The target was the nucleoid-associated protein BKH40_02755 from Helicobacter.

Target sequence: MFDPKILQNLMGSVQEQIQNYEDEAKNKVFSTKSGGGLVEVKMNGNGEVIDITIDDELLSDKSSLQVLLISAINEANKEVENLKKESAMSKLKDFNLFT

Starting nanobody, numbered sequentially along the chain: EVQLVESGGGLVQAGGSLRLSCAASGRTSSIFAMGWFRQAPGKERTFVARIRLAGSGTYYADSVKGRFTISRDNAKNTVYLQMNSLKPEDTAIYYCAAMSVSNSSRDYDYWGQGTQVTVSS

Structure prediction before any mutation:
């Protein structure tokens, strides 16, 4: 009733879809800004910080820089978590359709 | 939400002084900076001064440097604009504005209704 080759092929297909998602997520780059644009953080869909832009106005104001960095990074992390949730639900849907 | 209420406007002779106040209420812990803008009749609203609430930093338009001083009282969530050596060209509606930490543009998030300052010659 359960063919070992069918299970093997199904598990391989799931692994391929996970790898495809991870590759696609690295290519999604987004940015968040804080303090009216004085800080900008660019992050990919895997949660890696790609770039940080800091306005020279902040270089003599450590406290403002810290507050704005925390805000922009936390907003970017929320976007990554939303993307991961959407992908997980989509992968479950696609898996159910093949089975 | 944040609400801003200005006070302290009025009529003053040239060379005189006024002190404006802006009291913030609501979710004030999210405010990064507060400032003052002014709008003369028939003109665009222009920047006057701003102050950061989380750190240190005051900024002034060139036209008011040396005459105006912005300050804050974080315990009262209030920002002040001390206006000295007033000139007739300082006549305008003065608006308080606030920018949140999470703001992504140069536009301020919150605005007061304004207070009239009239400087007679």
């Amino acid at each position: 009733m359960f063919d070992p080759k069918i299970l093997q092929n199904l598990m391989g297909s799931v692994q391929e879809q996970i790898q495809n998602y991870e590759d696609e997520a690295k290519n999604k780059v987004f940015s968040t800004k804080s303090g009216g644009g004085l800080v900008e953080v660019k992050m990919n869909g895997n949660g890696e910080v790609i770039d940080i832009t800091i306005d020279d106005e902040l270089l003599s104001d450590k406290s403002s820089l810290q507050v704005l960095l925390i805000s922009a990074i936390n907003e970017a992390n929320k976007e990554v978590e939303n993307l991961k949730k959407e992908s997980a639900m989509s992968k479950l849907k696609d898996f159910n359709l093949f089975t | 939400e944040v609400q801003l209420v200005e006070s302290g406007g009025g009529l003053v002779q040239a060379g005189g002084s006024l002190r404006l106040s802006c009291a913030a209420s609501g979710r004030t812990s999210s405010i990064f900076a507060m400032g003052w803008f002014r709008q003369a009749p028939g003109k665009e609203r222009t920047f006057v001064a701003r102050i950061r609430l989380a750190g240190s930093g005051t900024y002034y338009a060139d036209s008011v440097k040396g005459r105006f001083t912005i300050s804050r009282d974080n315990a009262k969530n209030t920002v002040y604009l001390q206006m000295n050596s007033l000139k007739p060209e300082d006549t305008a509606i003065y608006y308080c504005a606030a920018m949140s930490v999470s703001n992504s543009s140069r536009d301020y998030d919150y605005w007061g209704q304004g207070t009239q300052v009239t400087v007679s010659s």

All structures and binding effects described here were computed, not measured.

## Round 1

Mutating the binder's arginine 52 to valine, glycine 55 to tyrosine and methionine 99 to tyrosine lowered predicted affinity sharply. In CDR2, Arg52 had formed salt bridges with target Glu57 and Asp61, while Met99 in CDR3 had rested against the target's Gly35–Gly36 loop. The variant could not be placed reliably. Lost charge pairing or crowding by the tyrosines may have contributed, and the starting sequence remained the working design.

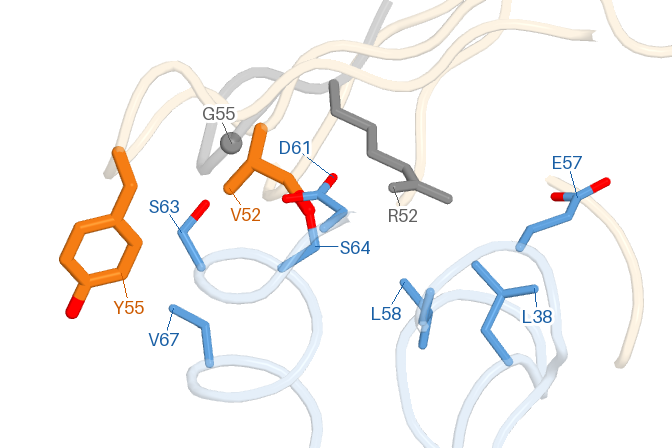
Arginine 52 to valine and glycine 55 to tyrosine near target Glu57, Asp61 and Ser64, with old side chains gray, new ones orange and target residues blue. Throughout, dashed lines are the polar contacts of just the one model drawn; the discussion ignores those that don't recur across predictions.

## Round 2

A variant combining arginine 52 to lysine, alanine 54 to isoleucine and serine 105 to glycine underperformed in silico and was discarded. Lysine kept the positive charge, yet no dependable binding mode emerged. Binder Ala54 had only grazed the target helix at Ser63, Ser64 and Val67, where isoleucine may have been too bulky, and Gly105 may have loosened CDR3.

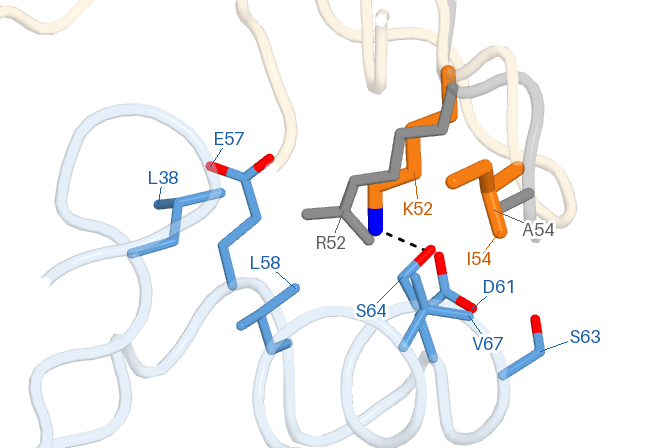
Arginine 52 to lysine and alanine 54 to isoleucine near target Glu57, Asp61, Ser63 and Val67.

## Round 3

Changing asparagine 103 to serine left predicted affinity essentially unchanged. Both residues hydrogen-bonded from the CDR3 main chain to that of target Gly35 and Gly36, an interaction that needs no particular side chain. Binder Met99 lost its contact with target Gly36. The mutation was not adopted.

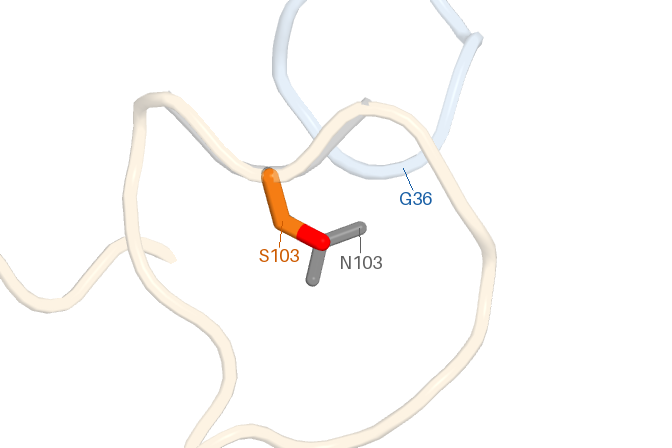
Asparagine 103 to serine beside target Gly36.

## Round 4

Together, methionine 99 to isoleucine, serine 100 to leucine, valine 101 to leucine and serine 104 to arginine were predicted to destabilize the complex. Binder Val101 had linked CDR3 to target Gly35 through a backbone hydrogen bond and to target Val67 through its side chain. Ser100 and Ser104 had made only marginal contact. With the loop so extensively altered, the variant's position was uncertain and no single cause could be identified. The working design was unchanged.

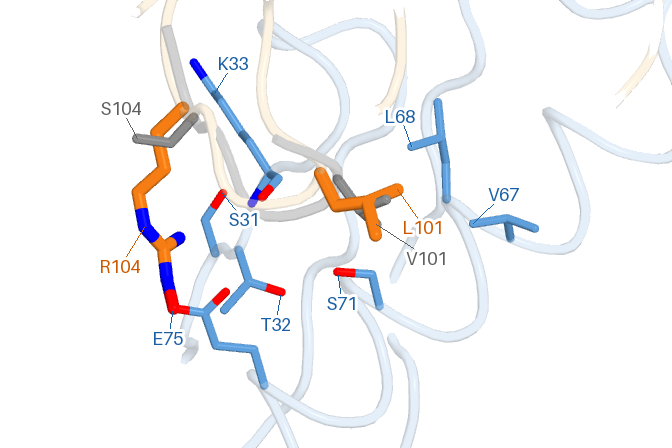
Valine 101 to leucine and serine 104 to arginine near target Lys33, Val67 and Leu68.

## Round 5

Predicted affinity rose with glycine 57 to serine, serine 100 to leucine and serine 105 to threonine, and this variant became the working design. In CDR2, Gly57 had made no consistent contact, whereas Ser57 hydrogen-bonded to target Asp61, a natural partner for a hydroxyl. Leu100 and Thr105 only brushed the target's glycine loop.

Nearby, binder Ala54 settled against target Ser63. Binder Ser56 lost its backbone hydrogen bond to target Asp61, while binder Tyr59 lost its hydrogen bond, and Arg52 its packing, with target Glu57. The new serine bond was a plausible source of the gain but was not tested alone.

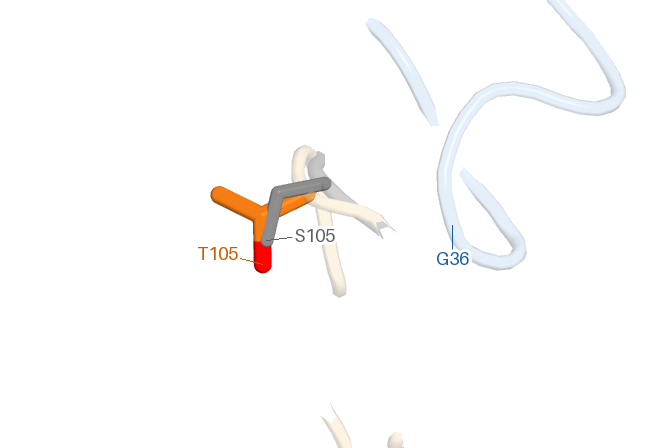
Serine 105 to threonine beside target Gly36.

## Round 6

With arginine 50 to tyrosine, valine 101 to threonine and asparagine 103 to arginine, the nanobody was predicted to bind worse. It also adopted a different pose. Arg50 in CDR2 had formed a salt bridge with target Glu57, whereas Tyr50 lay against target Leu38 and hydrogen-bonded to target Ser64. Neither Thr101 nor Arg103 held a consistent contact, so their backbone bonds to the glycine loop were gone. The tyrosine's contacts apparently did not compensate, and the variant was dropped.

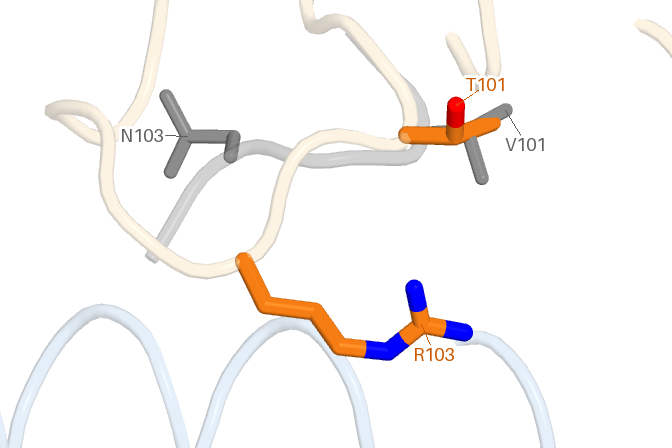
Asparagine 103 to arginine and valine 101 to threonine, with the old binder laid onto the new pose and no target residue close enough to be drawn.

## Round 7

Asparagine 103 to serine, now applied to the round 5 design, outperformed it in silico and was carried forward. Ser103 kept the backbone hydrogen bonds to target Gly35 and Gly36 but lacked the asparagine's packing against Gly36. The contacts did not explain the gain. Since the mutation had been neutral in round 3, its value seemed to depend on the surrounding sequence.

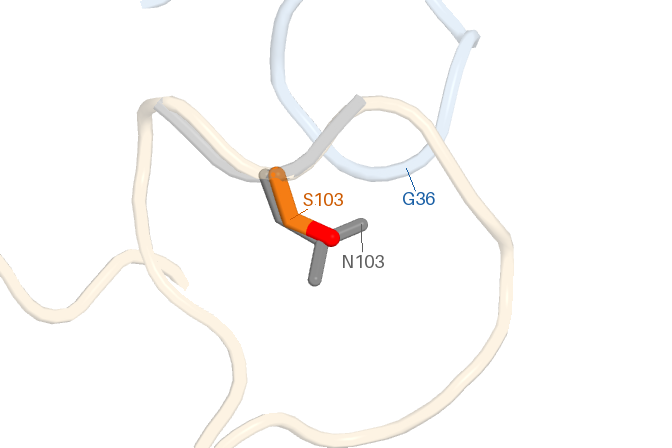
Asparagine 103 to serine next to target Gly36.

## Round 8

The combination of phenylalanine 32 to tyrosine, valine 101 to histidine, serine 104 to tyrosine and threonine 105 to arginine was far inferior by the score and was rejected. Phe32 in CDR1 had sat against target Gly35, Leu38, Ser64 and Leu68, and binder Ser104 against target Lys33. No reliable complex was obtained. Polar groups at positions 32 and 101 may have suited the largely hydrophobic surface poorly, although the larger residues at 104 and 105 could also have interfered.

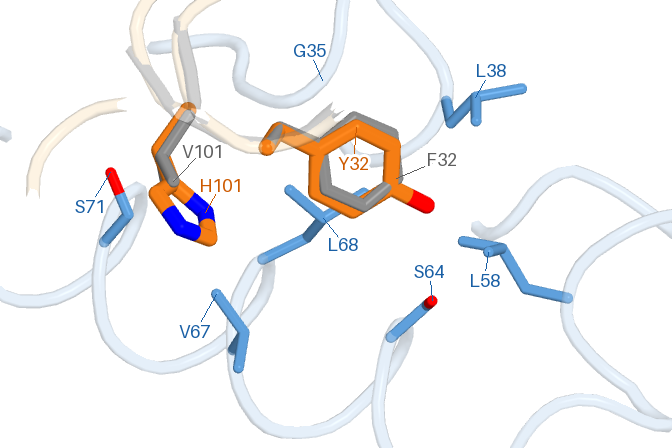
Phenylalanine 32 to tyrosine and valine 101 to histidine near target Leu38, Val67 and Leu68, with the variant laid onto the earlier design's pose.

## Round 9

Introducing arginine 52 to lysine, glycine 55 to isoleucine and serine 103 to asparagine caused a large fall in predicted affinity. The binding mode again became uncertain. Asn103 had been compatible with a defined complex before, which pointed toward the CDR2 mutations. Binder Gly55 lay just off target Asp61, Ser63 and Ser64, possibly without room for a branched side chain, and lysine may not have reproduced the arginine's salt bridges. None of the mutations was kept.

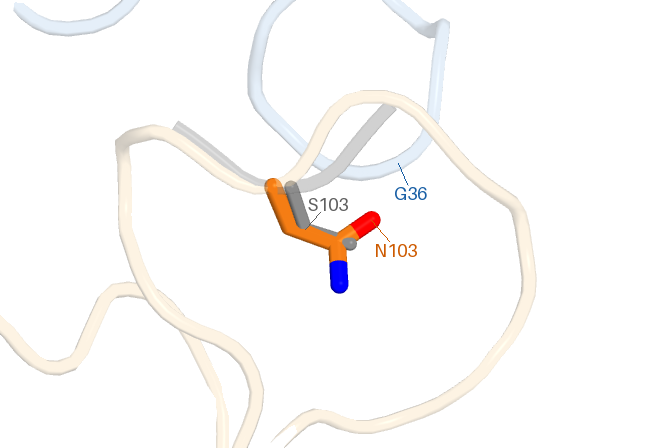
Serine 103 to asparagine beside target Gly36.

## Round 10

Serine 57 to isoleucine, valine 101 to arginine, serine 102 to tyrosine and serine 104 to lysine were jointly predicted to destabilize the complex severely. Binder Ile57 touched target Asp61 but could not replace the serine's hydrogen bond. Arg101 kept the valine's contacts and, like Tyr102, lay against target Ser71, while Lys104 met target Lys33. The added contact therefore brought no net benefit, perhaps because of the lost hydrogen bond and repulsion between the lysines. The working design stood.

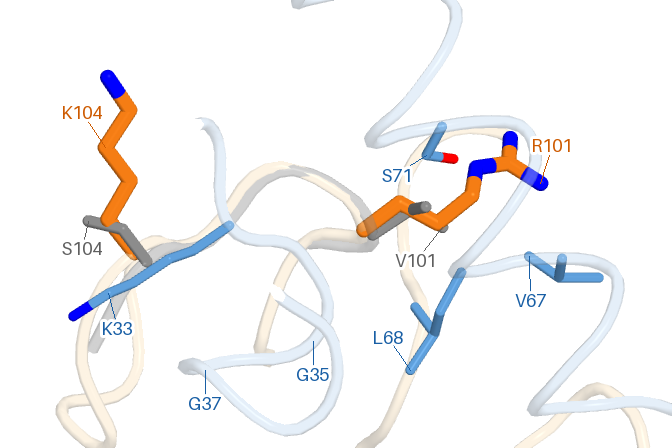
Valine 101 to arginine and serine 104 to lysine near target Lys33, Val67 and Ser71.

## Round 11

A design carrying glycine 55 to tyrosine, serine 57 to leucine, serine 102 to isoleucine and serine 104 to tyrosine underperformed badly in silico and was set aside. Leucine removed the hydroxyl that had bonded to target Asp61, and the other mutations added bulk near target Ser64, Ser71 and Lys33. As with each earlier enlargement of binder Gly55, no trustworthy pose was found, which suggested limited space there without isolating that cause.

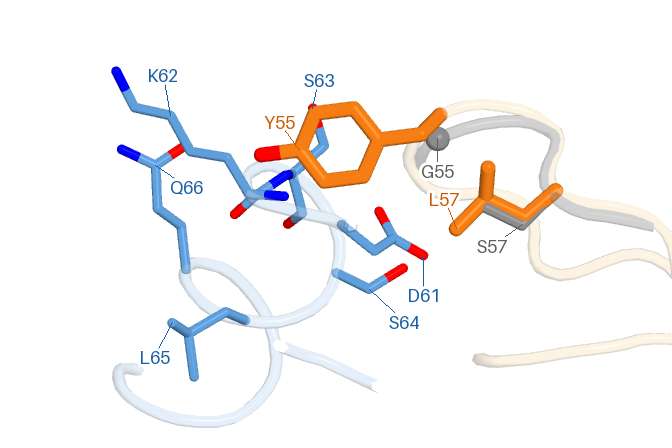
Glycine 55 to tyrosine and serine 57 to leucine near target Asp61, Ser63 and Ser64, with the variant laid onto the earlier design's pose.

## Round 12

Valine 101 to isoleucine made no appreciable difference to predicted affinity. Ile101 preserved both the backbone hydrogen bond to target Gly35 and the hydrophobic contact with target Val67. The site thus appeared to accept either β-branched hydrophobic residue, and valine was retained.

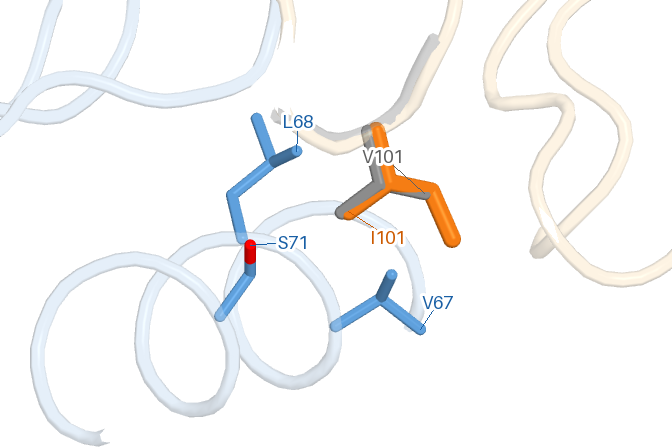
Valine 101 to isoleucine near target Val67, Leu68 and Ser71.

## Round 13

The single mutation arginine 52 to phenylalanine was predicted to stabilize the complex, and it entered the working design. The salt bridges to target Glu57 and Asp61 disappeared, and the ring instead rested on target Leu38. Binder Gly55 gained a backbone hydrogen bond to target Ser64, and binder Ser57 fitted more closely against target Asp61. Covering the leucine and reseating CDR2 were apparently worth more than the charge pairs, which often contribute little when exposed to water.

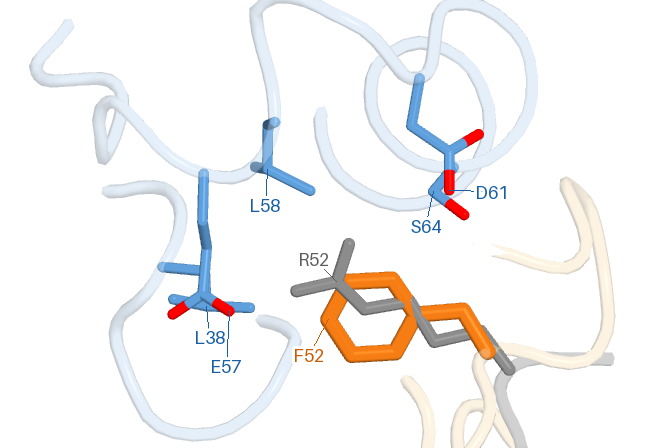
Arginine 52 to phenylalanine among target Leu38, Glu57, Leu58, Asp61 and Ser64.

## Round 14

Predicted affinity fell on combining phenylalanine 32 to leucine, serine 56 to glycine, methionine 99 to leucine and serine 104 to threonine. Binder Leu32 still reached target Gly35 and Leu68 but no longer Leu38 or Ser64. Leu99 and Thr104 touched the target more lightly than their predecessors, and position 56 remained marginal.

New contacts arose from binder Ser57, Val101 and Arg106 to target Asp61, Leu68 and Gly36, respectively, but did not offset the losses. Removal of the aromatic ring was a plausible cause, and the variant was not kept.

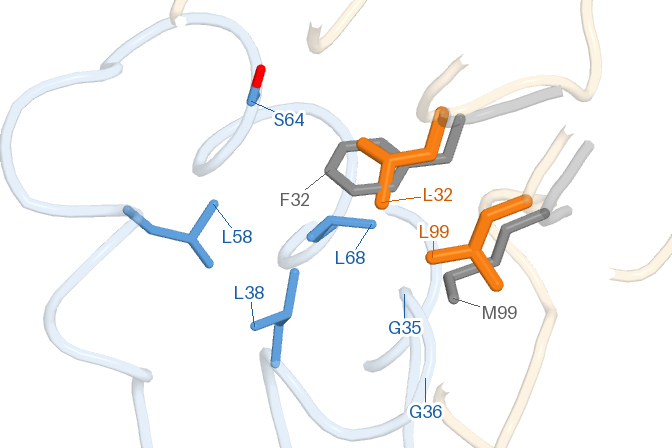
Phenylalanine 32 to leucine and methionine 99 to leucine near target Gly35, Leu38, Ser64 and Leu68.

## Round 15

On its own, methionine 99 to leucine was about level with the working design by the score and was not adopted. Leu99 only skimmed target Gly35 and Gly36, where methionine had made firm contact. That contact therefore seemed dispensable, and this mutation alone was unlikely to explain the decline in round 14.

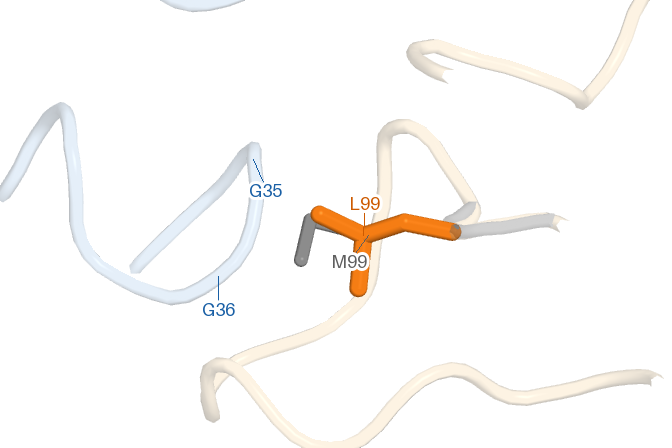
Methionine 99 to leucine beside target Gly35 and Gly36.

## Round 16

Phenylalanine 52 to tryptophan, methionine 99 to leucine, valine 101 to isoleucine and serine 104 to threonine gave a design predicted to bind better, and all were carried forward. Whereas binder Phe52 had engaged only target Leu38, the larger Trp52 also reached target Glu57, Leu58, Asp61 and Ser64. Ile101 and Thr104 kept their predecessors' contacts, and Leu99 again sat loosely. Binder Phe32 lost contact with target Gly35, and binder Gly55 lost its bond to target Ser64.

Because Leu99 and Ile101 had each been neutral alone, the tryptophan's broader coverage was the likeliest explanation, although Thr104 or a combined effect could not be excluded.

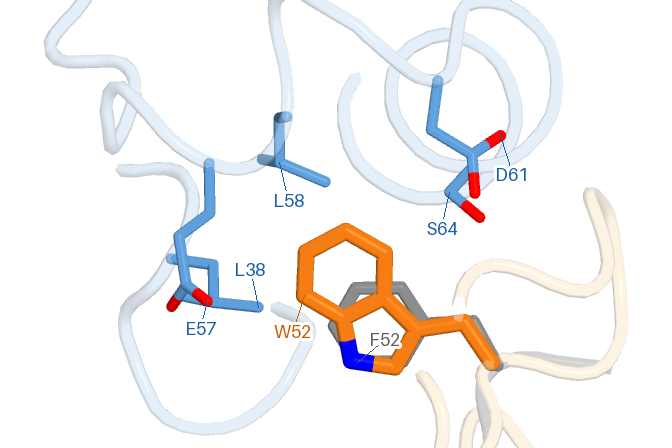
Phenylalanine 52 to tryptophan among target Leu38, Glu57, Leu58, Asp61 and Ser64.

## Round 17

After mutation of serine 56 to tyrosine, predicted affinity held steady. Both residues merely grazed target Asp61, suggesting that the ring pointed away from the interface. Serine was retained.

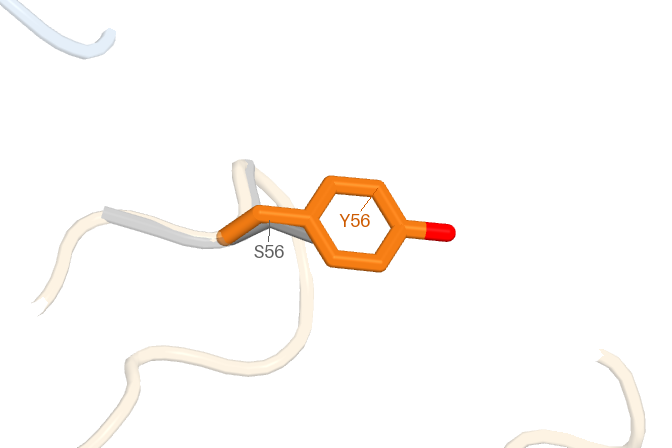
Serine 56 to tyrosine, with no target residue close enough to be drawn.

## Final design and interface requirements

The round 16 design was the best overall. It was predicted to bind far better than the starting nanobody, and its interface was modelled with confidence. It differed from the start by Trp52, Ser57, Leu99, Leu100, Ile101, Ser103, Thr104 and Thr105.

Final sequence: EVQLVESGGGLVQAGGSLRLSCAASGRTSSIFAMGWFRQAPGKERTFVARIWLAGSSTYYADSVKGRFTISRDNAKNTVYLQMNSLKPEDTAIYYCAALLISSTTRDYDYWGQGTQVTVSS

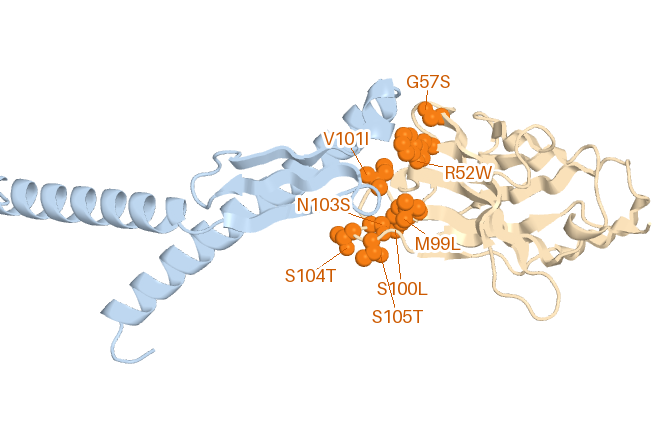
The final complex, with the target pale blue, the binder pale orange and side chains that differ from the start shown as orange spheres.

The predictions favored aromatic residues around target Leu38: phenylalanine at binder position 32, also reaching target Ser64 and Leu68, and phenylalanine or, apparently better, tryptophan at 52. Polar partners lay around this core, with binder Ser57 hydrogen-bonding to target Asp61 and binder Arg50 and Arg106 forming salt bridges with target Glu57 and Asp55, respectively. In CDR3, the preferred designs bonded through the backbone at 101 and 103 to the target's Gly35–Gly36 loop. They had valine or isoleucine at 101 against target Val67, serine at 103, and serine or threonine at 104 beside target Lys33. Binder positions 56 and 99 tolerated the single mutations tested.

The predictions disfavored bulk at binder Ala54 and Gly55, hydrophobic replacements for Ser57, polar residues at 101, large or positive residues at 104, and replacement of Phe32 or Arg50. These cautions came from combined mutations, so each is less certain than the preference for phenylalanine over arginine at position 52, which was tested alone.